The starting design was a nanobody (VHH) of 122 residues, set against an ANTAR domain-containing protein from Nocardiaceae. Every structure and outcome here was computed rather than measured, so all statements about binding are predictions. Numbering runs sequentially along each chain, not by an antibody scheme.

Target sequence: MTKGSGGDDDADGSLAITDIPDLCRSVVSLVDVDGAAITVMSGNTRELVYATDAVAQYLDELQFTTGQGPCVDSFDRGTSVLVADLDTEAEEHWPGFAADASNGGASALFAFPLRGGSTVFGVLELYRASTGALSEEFAALAQLTADAAAVSLLEAFAPKLGHTVDKWGSPDISSLGDHRTRPYVNLAVGMITVQLRVSPTEALARLRAAAYSARRPVDDLAREVVERKVRFSADDTASDSTTKGQPS

Starting nanobody: QVQLVESGGGLVQAGGSLRLSCAASGLRFLLYRMGWFRQAPGKEREFVAAIIFIGITNYADSVKGRFTISRDNSKNTQYLQMNSLKPEDTAVYYCAAEELLSLTGGEPKDYWGQGTQVTVSS

The two are predicted to dock like this:
């Protein structure tokens, strides 16, 4: 396990801005897809926050232009929309979108809502150049990534002020936040679970132990796991259960 | 290139109402926190109200319950409905926009309108 070292000022709006590009790049690395985009939406308007590449950007623009597509439906319904084969599935559901999407370089598209409480305010879009379903594990990781992005965006929109006064006041975001508090911890646990084939309980214990040994907050280490700056490895000794109970 | 243009100010009797508007151009409206500040003669500019694109708002204590901020994202316009106006609400009201996300990594920027006068007479 290694620690990346940057500046120590990690509690301002710059961190939230940095998180969105890193989350998008991380999900592409971790989930079998070719690109990602995050868009915030309100009624009939939208703003692209970040896209990993030109195909992801094109797919976002096409859906807005046509008013049709998996991202539009995911936003409207508040649920994921997973399209393993755009050529065969999209024509029936989104005829204004389907042909142009295939010409843009995507054969599969997976959309996940950005949620705060019951409010949907954006979408994480994943695309793949080839057809194929997203595995249950990778879809879960993608939704956890969308959840982390939602928290990062909400924190940028309405900073936690606790004991400090922003010149713009202290907005009440309680209606948006049930907080799956620790979204990066949840995502890192999911990643460790899949990568090492361990239980979520064991994955969390490993994450906590590493944070303790490094004298770091677990949230900071989890963020580095998600960003692929830190990687856990399996212990391949024959006495794994003994090692876990009484390391020697 | 960013422009914030206020309208709707004027003279009103105490207890009356006004609605201020701020039309924004040259910015990606959803990515900005919109708000209002005011400056009375001889005083420092003070916060009045703010809103983000999903409708989350906050207000200065002195205006809570009397003022309501809203935004129409399709028109790139925000509004301040001012009810039960008092003489101490007399001020120049400024539309403001704060960049919430800087995709280039620079510091977020604030933009300000030229202001509109609100005068509340006894």
């Amino acid at each position: 396990m290694t620690k990346g070292s940057g500046g120590d000022d990690d509690a301002d709006g710059s961190l939230a801005i940095t998180d969105i590009p890193d989350l998008c790049r991380s999900v592409v690395s971790l989930v079998d897809v070719d690109g990602a985009a995050i868009t915030v939406m309100s009624g009939n308007t939208r703003e692209l926050v970040y896209a990993t590449d030109a195909v992801a950007q094109y797919l976002d623009e096409l859906q807005f232009t046509t008013g049709q597509g998996p991202c539009v439906d995911s936003f409207d319904r508040g649920t994921s929309v997973l399209v393993a084969d755009l050529d065969t599935e999209a024509e029936e559901h989104w005829p204004g979108f389907a042909a142009d999407a295939s010409n843009g370089g995507a054969s599969a598209l997976f959309a996940f809502p950005l949620r705060g409480g019951s409010t949907v305010f954006g979408v994480l879009e994943l695309y793949r150049a080839s057809t194929g379903a997203l595995s249950e594990e990778f879809a879960a990781l993608a939704q956890l990534t969308a959840d982390a992005a939602a928290v990062s965006l909400l924190e940028a929109f309405a900073p936690k002020l606790g004991h400090t006064v922003d010149k713009w006041g202290s907005p009440d975001i309680s209606s948006l936040g049930d907080h799956r508090t620790r979204p990066y911890v949840n995502l890192a646990v999911g990643m460790i679970t899949v990568q090492l084939r361990v239980s979520p309980t064991e994955a969390l214990a490993r994450l906590r132990a590493a944070a303790y040994s490094a004298r770091r907050p677990v949230d900071d280490l989890a963020r580095e796991v998600v960003e692929r700056k830190v990687r856990f490895s399996a212990d391949d000794t024959a006495s794994d259960s003994t090692t876990k109970g009484q390391p020697s | 290139q960013v422009q914030l243009v206020e309208s709707g100010g004027g003279l009103v009797q105490a207890g009356g109402s006004l609605r201020l508007s701020c039309a924004a151009s040259g910015l990606r409206f959803l990515l900005y926190r919109m708000g209002w500040f005011r400056q009375a003669p001889g005083k420092e500019r003070e916060f009045v109200a703010a809103i983000i694109f999903i409708g989350i708002t906050n207000y200065a204590d002195s205006v809570k319950g009397r003022f309501t901020i809203s935004r129409d994202n399709s028109k790139n316009t925000q509004y301040l409905q001012m009810n039960s106006l008092k003489p101490e609400d007399t001020a120049v009201y400024y539309c403001a926009a704060e960049e919430l996300l800087s995709l280039t990594g620079g510091e977020p920027k604030d933009y300000w309108g030229q202001g509109t006068q609100v005068t509340v007479s006894s």

The nanobody's CDR1 lay on the target's strands around V40 and E47. CDR2 covered target F121, F157 and L176, while CDR3 reached helical residues I17, L153 and F157 of the target. A target loop placed W168 against the nanobody's F37, F47, A50, A96 and E98, with target D166 and K167 forming salt bridges alongside.

Round 1 tried R28H+A50D+L101W. R28 had a salt bridge to target E47 and a hydrogen bond to the backbone of target L48, A50 touched target W168, and L101 lay against target I17, L153 and F157. The variant ranked worse and was dropped. It had no reliable docked position; a charge beside the tryptophan is one plausible cause among the three changes.

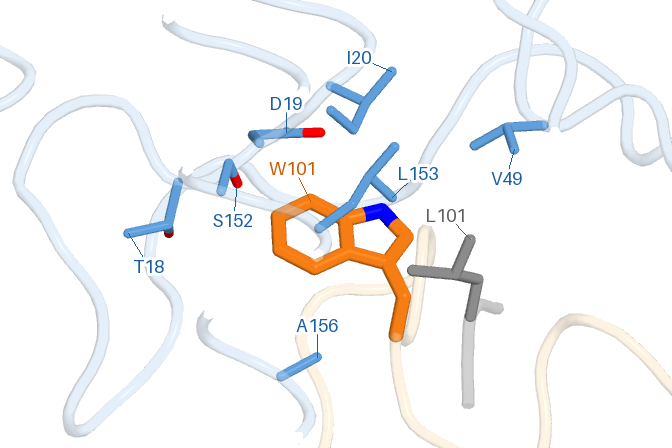
L101W near target I20, V49, L153 and A156, with the old side chain gray, the new one orange and target residues blue. These views use one predicted model apiece and draw its polar contacts as dashes; a bond that most other predictions lack is treated as absent in the text.

Round 2 made R28I alone, replacing the arginine that bonded to target E47 and L48. It ranked about the same and was not kept. Isoleucine still touched target E47 without either polar bond, suggesting that those bonds contributed little here.

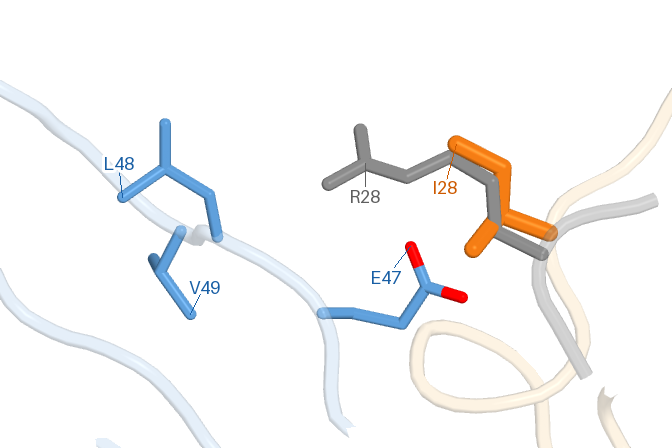
R28I beside target E47, L48 and V49.

In round 3, L101I+D110E altered the leucine on target I17, L153 and F157 and the aspartate paired with target K167. The pair was computed to be favorable and became the best design so far. I101 retained target L153 and F157, while E110 kept the salt bridge and added a hydrogen bond to target W168. Glutamate's longer reach may have helped, though neither change was tested alone.

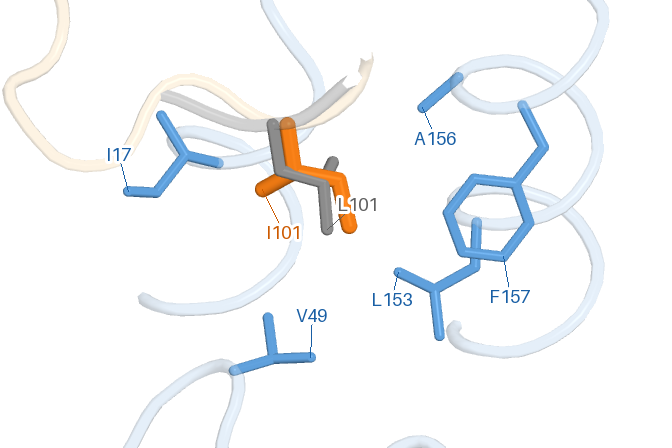
L101I among target I17, V49, L153, A156 and F157.

Round 4 applied L30D+F53Y+L100S to that design. L30 had rested on the target's strands from V40 to E47, F53 on target V40, F121 and F157, and L100 on target F157. The result ranked far worse, with no dependable pose, and was discarded. All three changes made greasy contacts more polar, and the aspartate may also have repelled target E47.

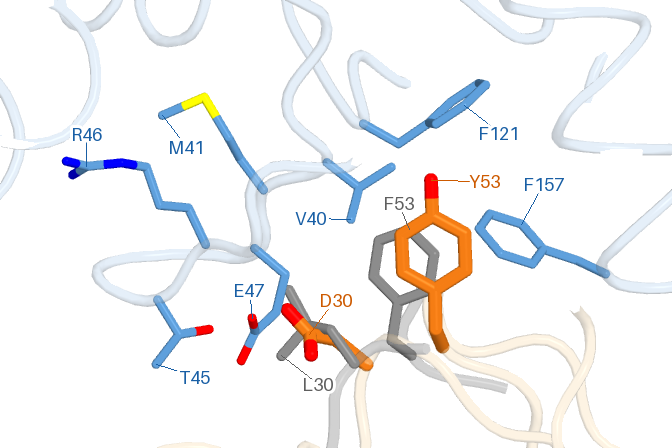
F53Y and L30D, overlaid on the earlier design's pose, near target V40, E47, F121 and F157.

I54W+G105W followed in round 5. I54 sat against target F121 and L176, and G105 only grazed target I17. This was computed to be strongly unfavorable. The complex could not be placed with confidence, perhaps because one or both tryptophans lacked room.

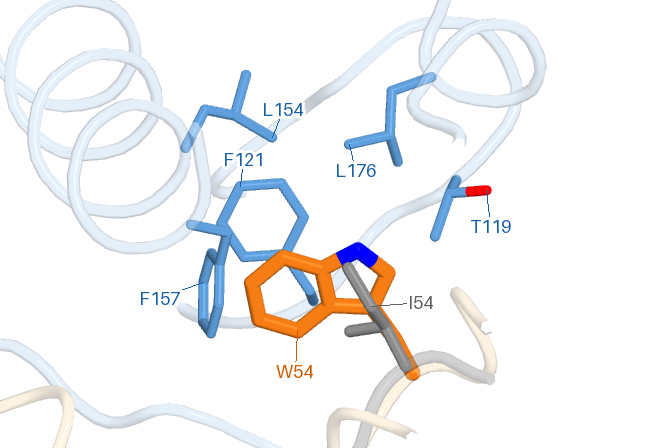
I54W near target F121, L154, F157 and L176.

Round 6 combined R28Y+E110L, replacing the partner of target E47 and the glutamate bonded to target K167 and W168. It ranked far worse, and its docking was uncertain. Since position 28 had tolerated isoleucine, losing the polar bonds of E110 is the likelier explanation, although tyrosine's bulk could also matter.

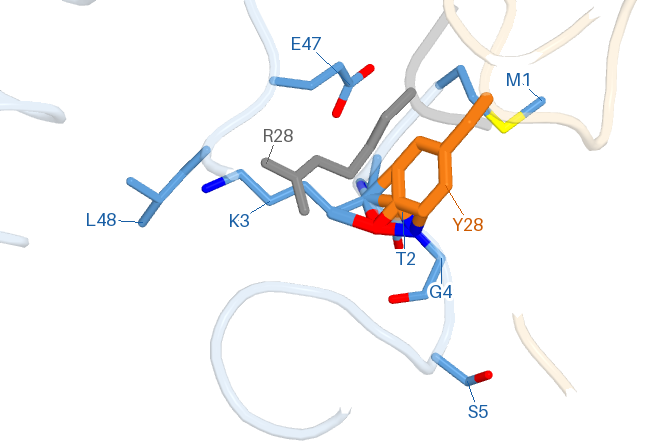
R28Y near target E47, L48 and the target's N-terminal residues.

Round 7 tested R33F+I56Y. R33 paired with target D166 and leaned on target W168, while I56 skimmed the target loop from P171 to L176. The outcome was computed to be highly unfavorable, with no settled arrangement. Phenylalanine cannot form that salt bridge, and tyrosine may have crowded the loop.

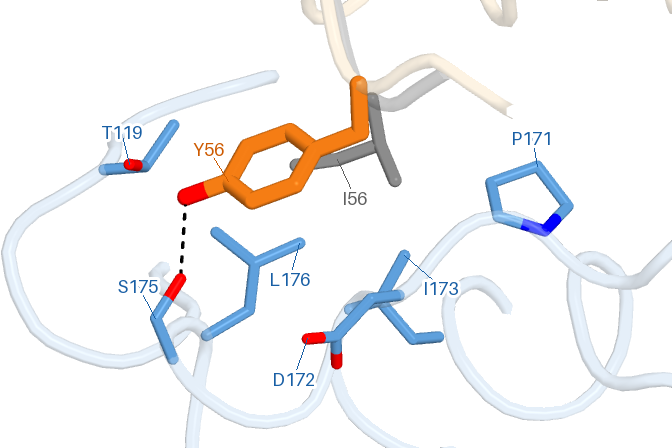
I56Y beside target P171, D172, I173 and L176.

In round 8, F53Q+I54L changed the neighbors that together covered target V40, F121, F157 and L176. The variant ranked far worse and yielded no trustworthy pose. Exchanging an aromatic ring for a polar amide on this nonpolar patch seems the greater disturbance, but the changes were not separated.

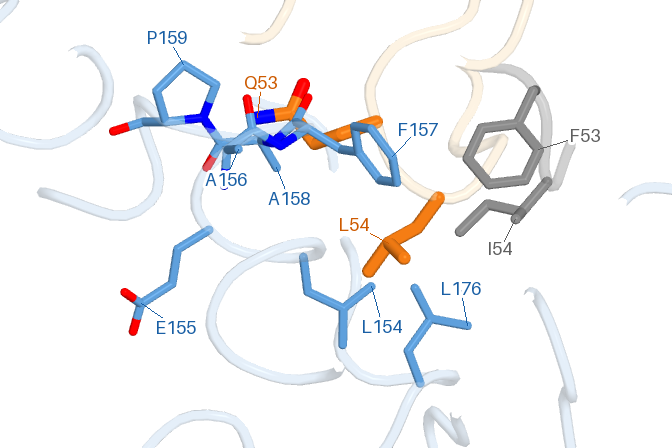
F53Q and I54L, superimposed on the earlier design's pose, near target L154, F157 and L176.

Round 9 made the single change N58F. The asparagine hydrogen-bonded to the backbone of target W168 and touched target S170 and P171. The change was computed to be strongly unfavorable, leaving the binding position unresolved. A phenyl ring cannot supply that bond and is probably too large so close to the target's backbone.

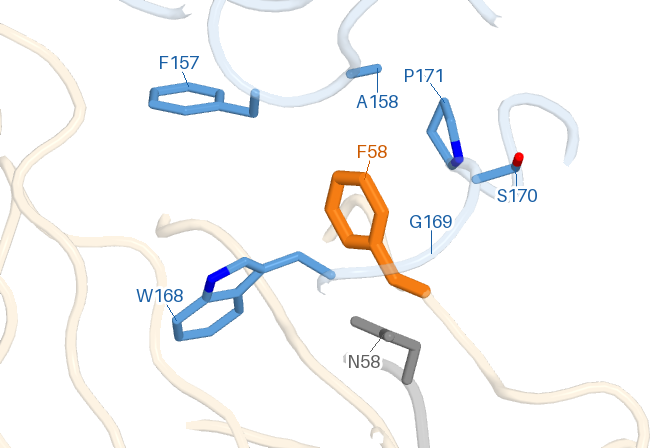
N58F beside target W168, G169, S170 and P171.

Round 10 brought R28I+R33Q+L103I. The arginines had paired with target E47 and D166 respectively, and L103 brushed target I17. This set ranked far worse, without a credible pose. R28I had been neutral in the starting design, so suspicion falls mainly on losing the charge of R33, with L103I not excluded.

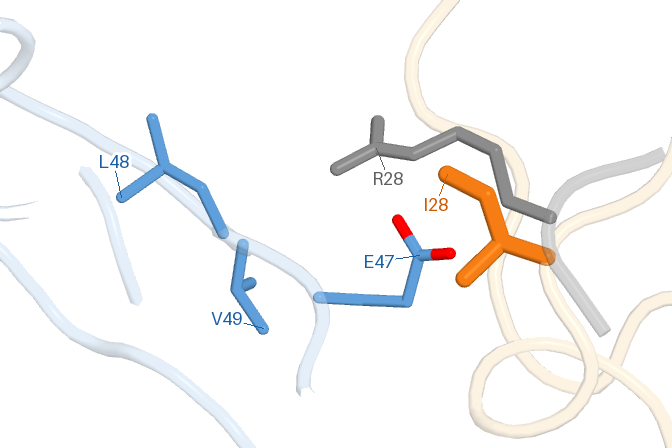
R28I, laid onto the earlier design's pose, near target E47, L48 and V49.

A96I+L100Y, in round 11, enlarged the residues touching target W168 and F157 respectively. The pair was computed to be very unfavorable and did not dock convincingly. Isoleucine may have taken space that the target's tryptophan needed, or tyrosine may have fitted poorly.

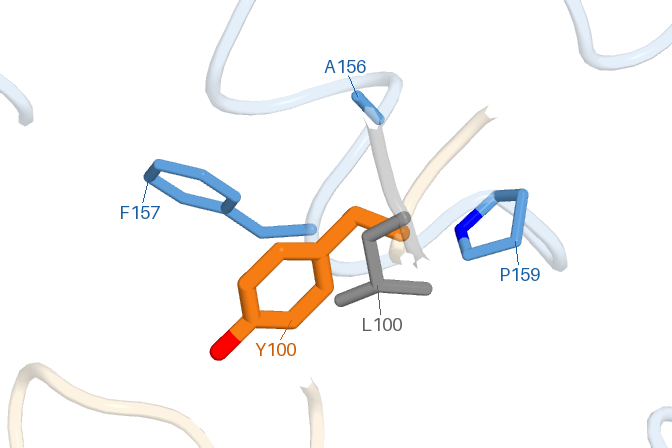
L100Y near target A156, F157 and P159.

Round 12, still building on the round 3 design, tried E98R at a glutamate lying against target W168. It ranked better and became the best design so far. The arginine kept that contact and added a salt bridge to target D166. Replacing a like charge with an opposite one near this aspartate probably explains the gain.

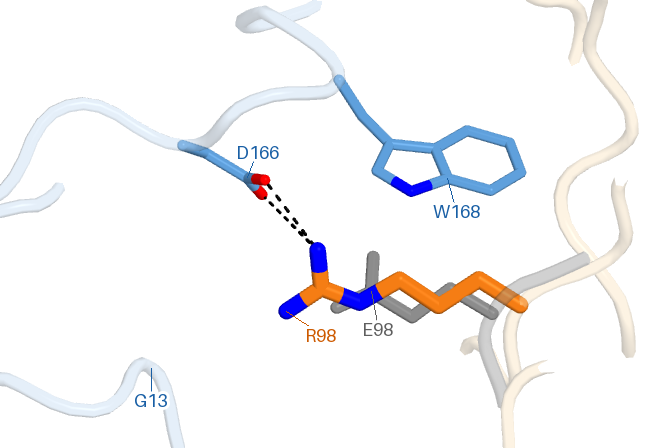
E98R with target G13, D166 and W168.

Round 13 added F29Y+Y32A+P108D. F29 grazed target E47, Y32 had no consistent target contact, and P108 touched target L15. The combination ranked far better and was carried forward. Y29 and A32 made only glancing contacts and D108 no steady one, so the new side chains' contacts do not explain the result. Nearby, L30 gained target S42, and L31 gained target V40 and V49, hinting that CDR1 had settled differently.

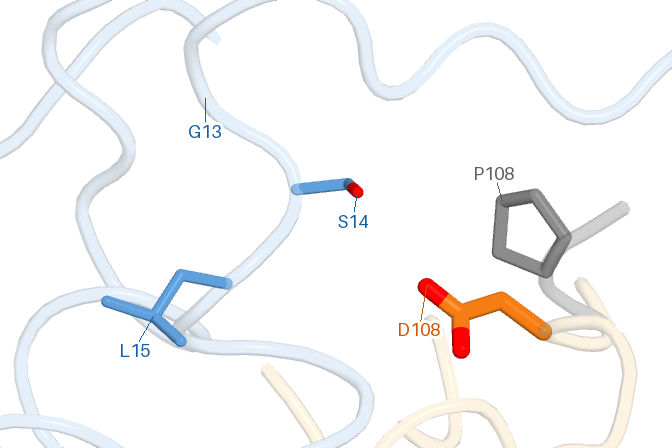
P108D near target G13, S14 and L15.

Round 14 tried Y29W+F53M+L100I on the new best design so far. Y29 lightly touched target E47, F53 covered target V40, F121 and F157, and L100 met target A156 and F157. The variant was computed to be unfavorable and was set aside. W29 and I100 kept similar contacts, but M53 no longer reached target F157, and R33 lost its salt bridge to target D166. Either loss could have contributed.

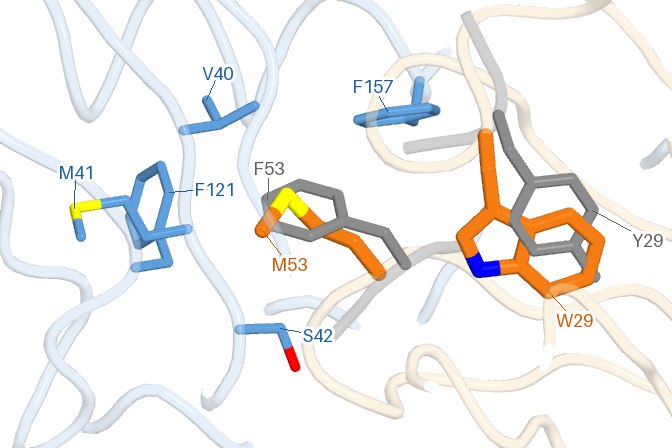
F53M and Y29W, with target V40, M41, S42, F121 and F157.

In round 15, Y29F+L100N altered the tyrosine at the edge of target E47 and the leucine on target A156 and F157. It ranked worse. F29 had no steady contact, and N100 traded its packing for a hydrogen bond to the backbone of target A156. The nanobody's L30 and T104 also lost contacts. The new bond may have been poor compensation for nonpolar coverage, though the reversion at 29 confounds this reading.

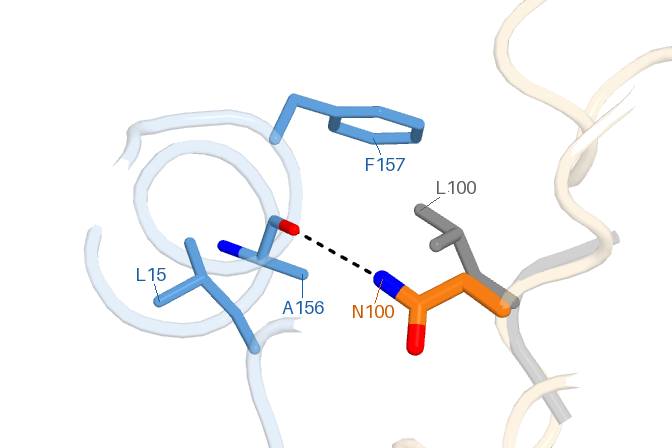
L100N near target L15, A156 and F157.

Round 16 paired L30I+E110D. L30 spanned target V40, M41, S42, R46 and E47, while E110 bonded to target K167 and W168. These conservative changes were computed to be strongly unfavorable. I30 lost target M41 and S42, and D110 lost both polar bonds. Reach probably mattered at both sites, although aspartate had managed the salt bridge in the starting design.

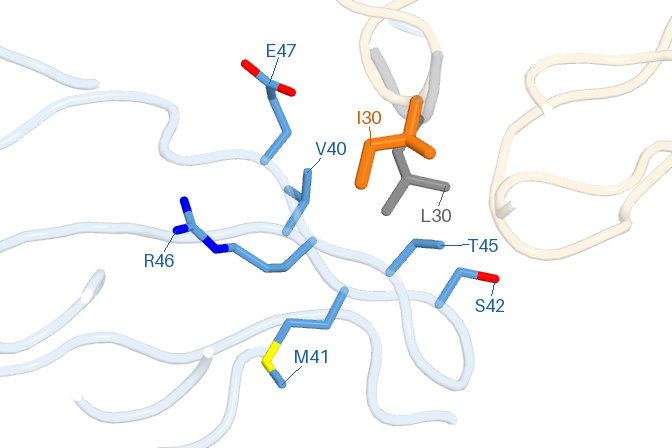
L30I against target V40, M41, S42, R46 and E47.

Round 17 tested S102D, at a serine only just touching target I17 and T18. It ranked worse and was not kept. The aspartate made no lasting contact, and neighboring L103 moved from target L153 and A156 toward target I17, P21 and Y50. The added charge may have shifted CDR3 off its earlier seat.

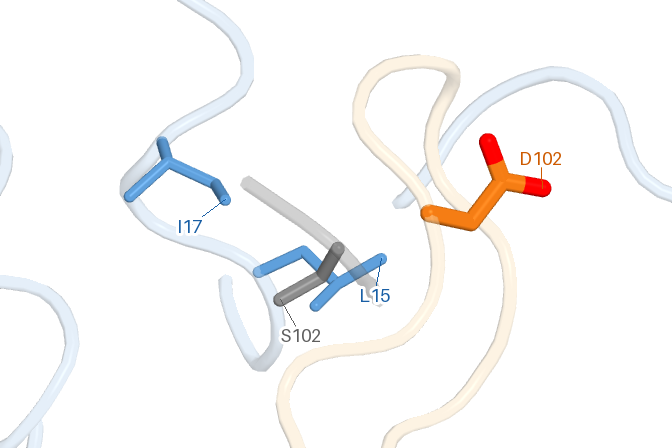
S102D near target L15 and I17.

The best design overall came from round 13. It carried F29Y+Y32A+E98R+L101I+P108D+D110E and ranked far better than the start, with a confidently predicted interface.

Final nanobody: QVQLVESGGGLVQAGGSLRLSCAASGLRYLLARMGWFRQAPGKEREFVAAIIFIGITNYADSVKGRFTISRDNSKNTQYLQMNSLKPEDTAVYYCAARELISLTGGEDKEYWGQGTQVTVSS

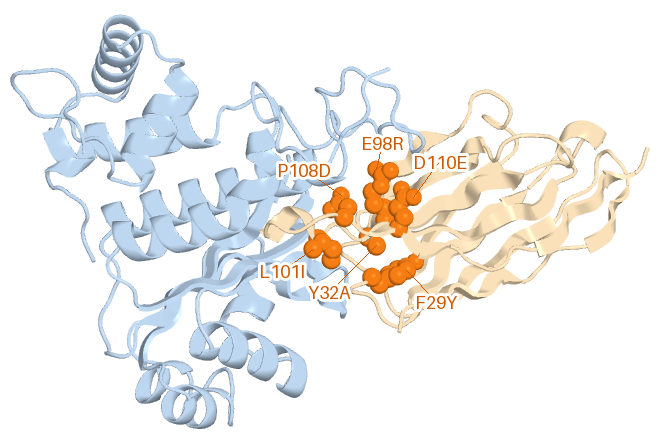
The whole final complex, with the target pale blue, the nanobody pale orange and side chains that differ from the start as orange spheres.

For this target, the predictions favor a snug seat for its W168, lined by the nanobody's F37, F47 and small alanines at 50 and 96. Around that seat, they favor arginines at 33 and 98 for target D166, glutamate at 110 for target K167 and W168, and asparagine at 58 for the loop backbone. The nonpolar surface around target V40, F121, L153, A156 and F157 appears to want leucines at 30, 100 and 103, phenylalanine at 53 and isoleucine at 54. Position 28 seems less demanding, and Y29, A32 and D108 are best retained as a group, as is I101 with E110.

The predictions argue most directly against phenylalanine at 58 and aspartate at 102. On the weaker evidence of combined changes, they also discourage polar residues on the nonpolar surface, added bulk in CDR2 or beside target W168, and removal of the charges at 33 and 110.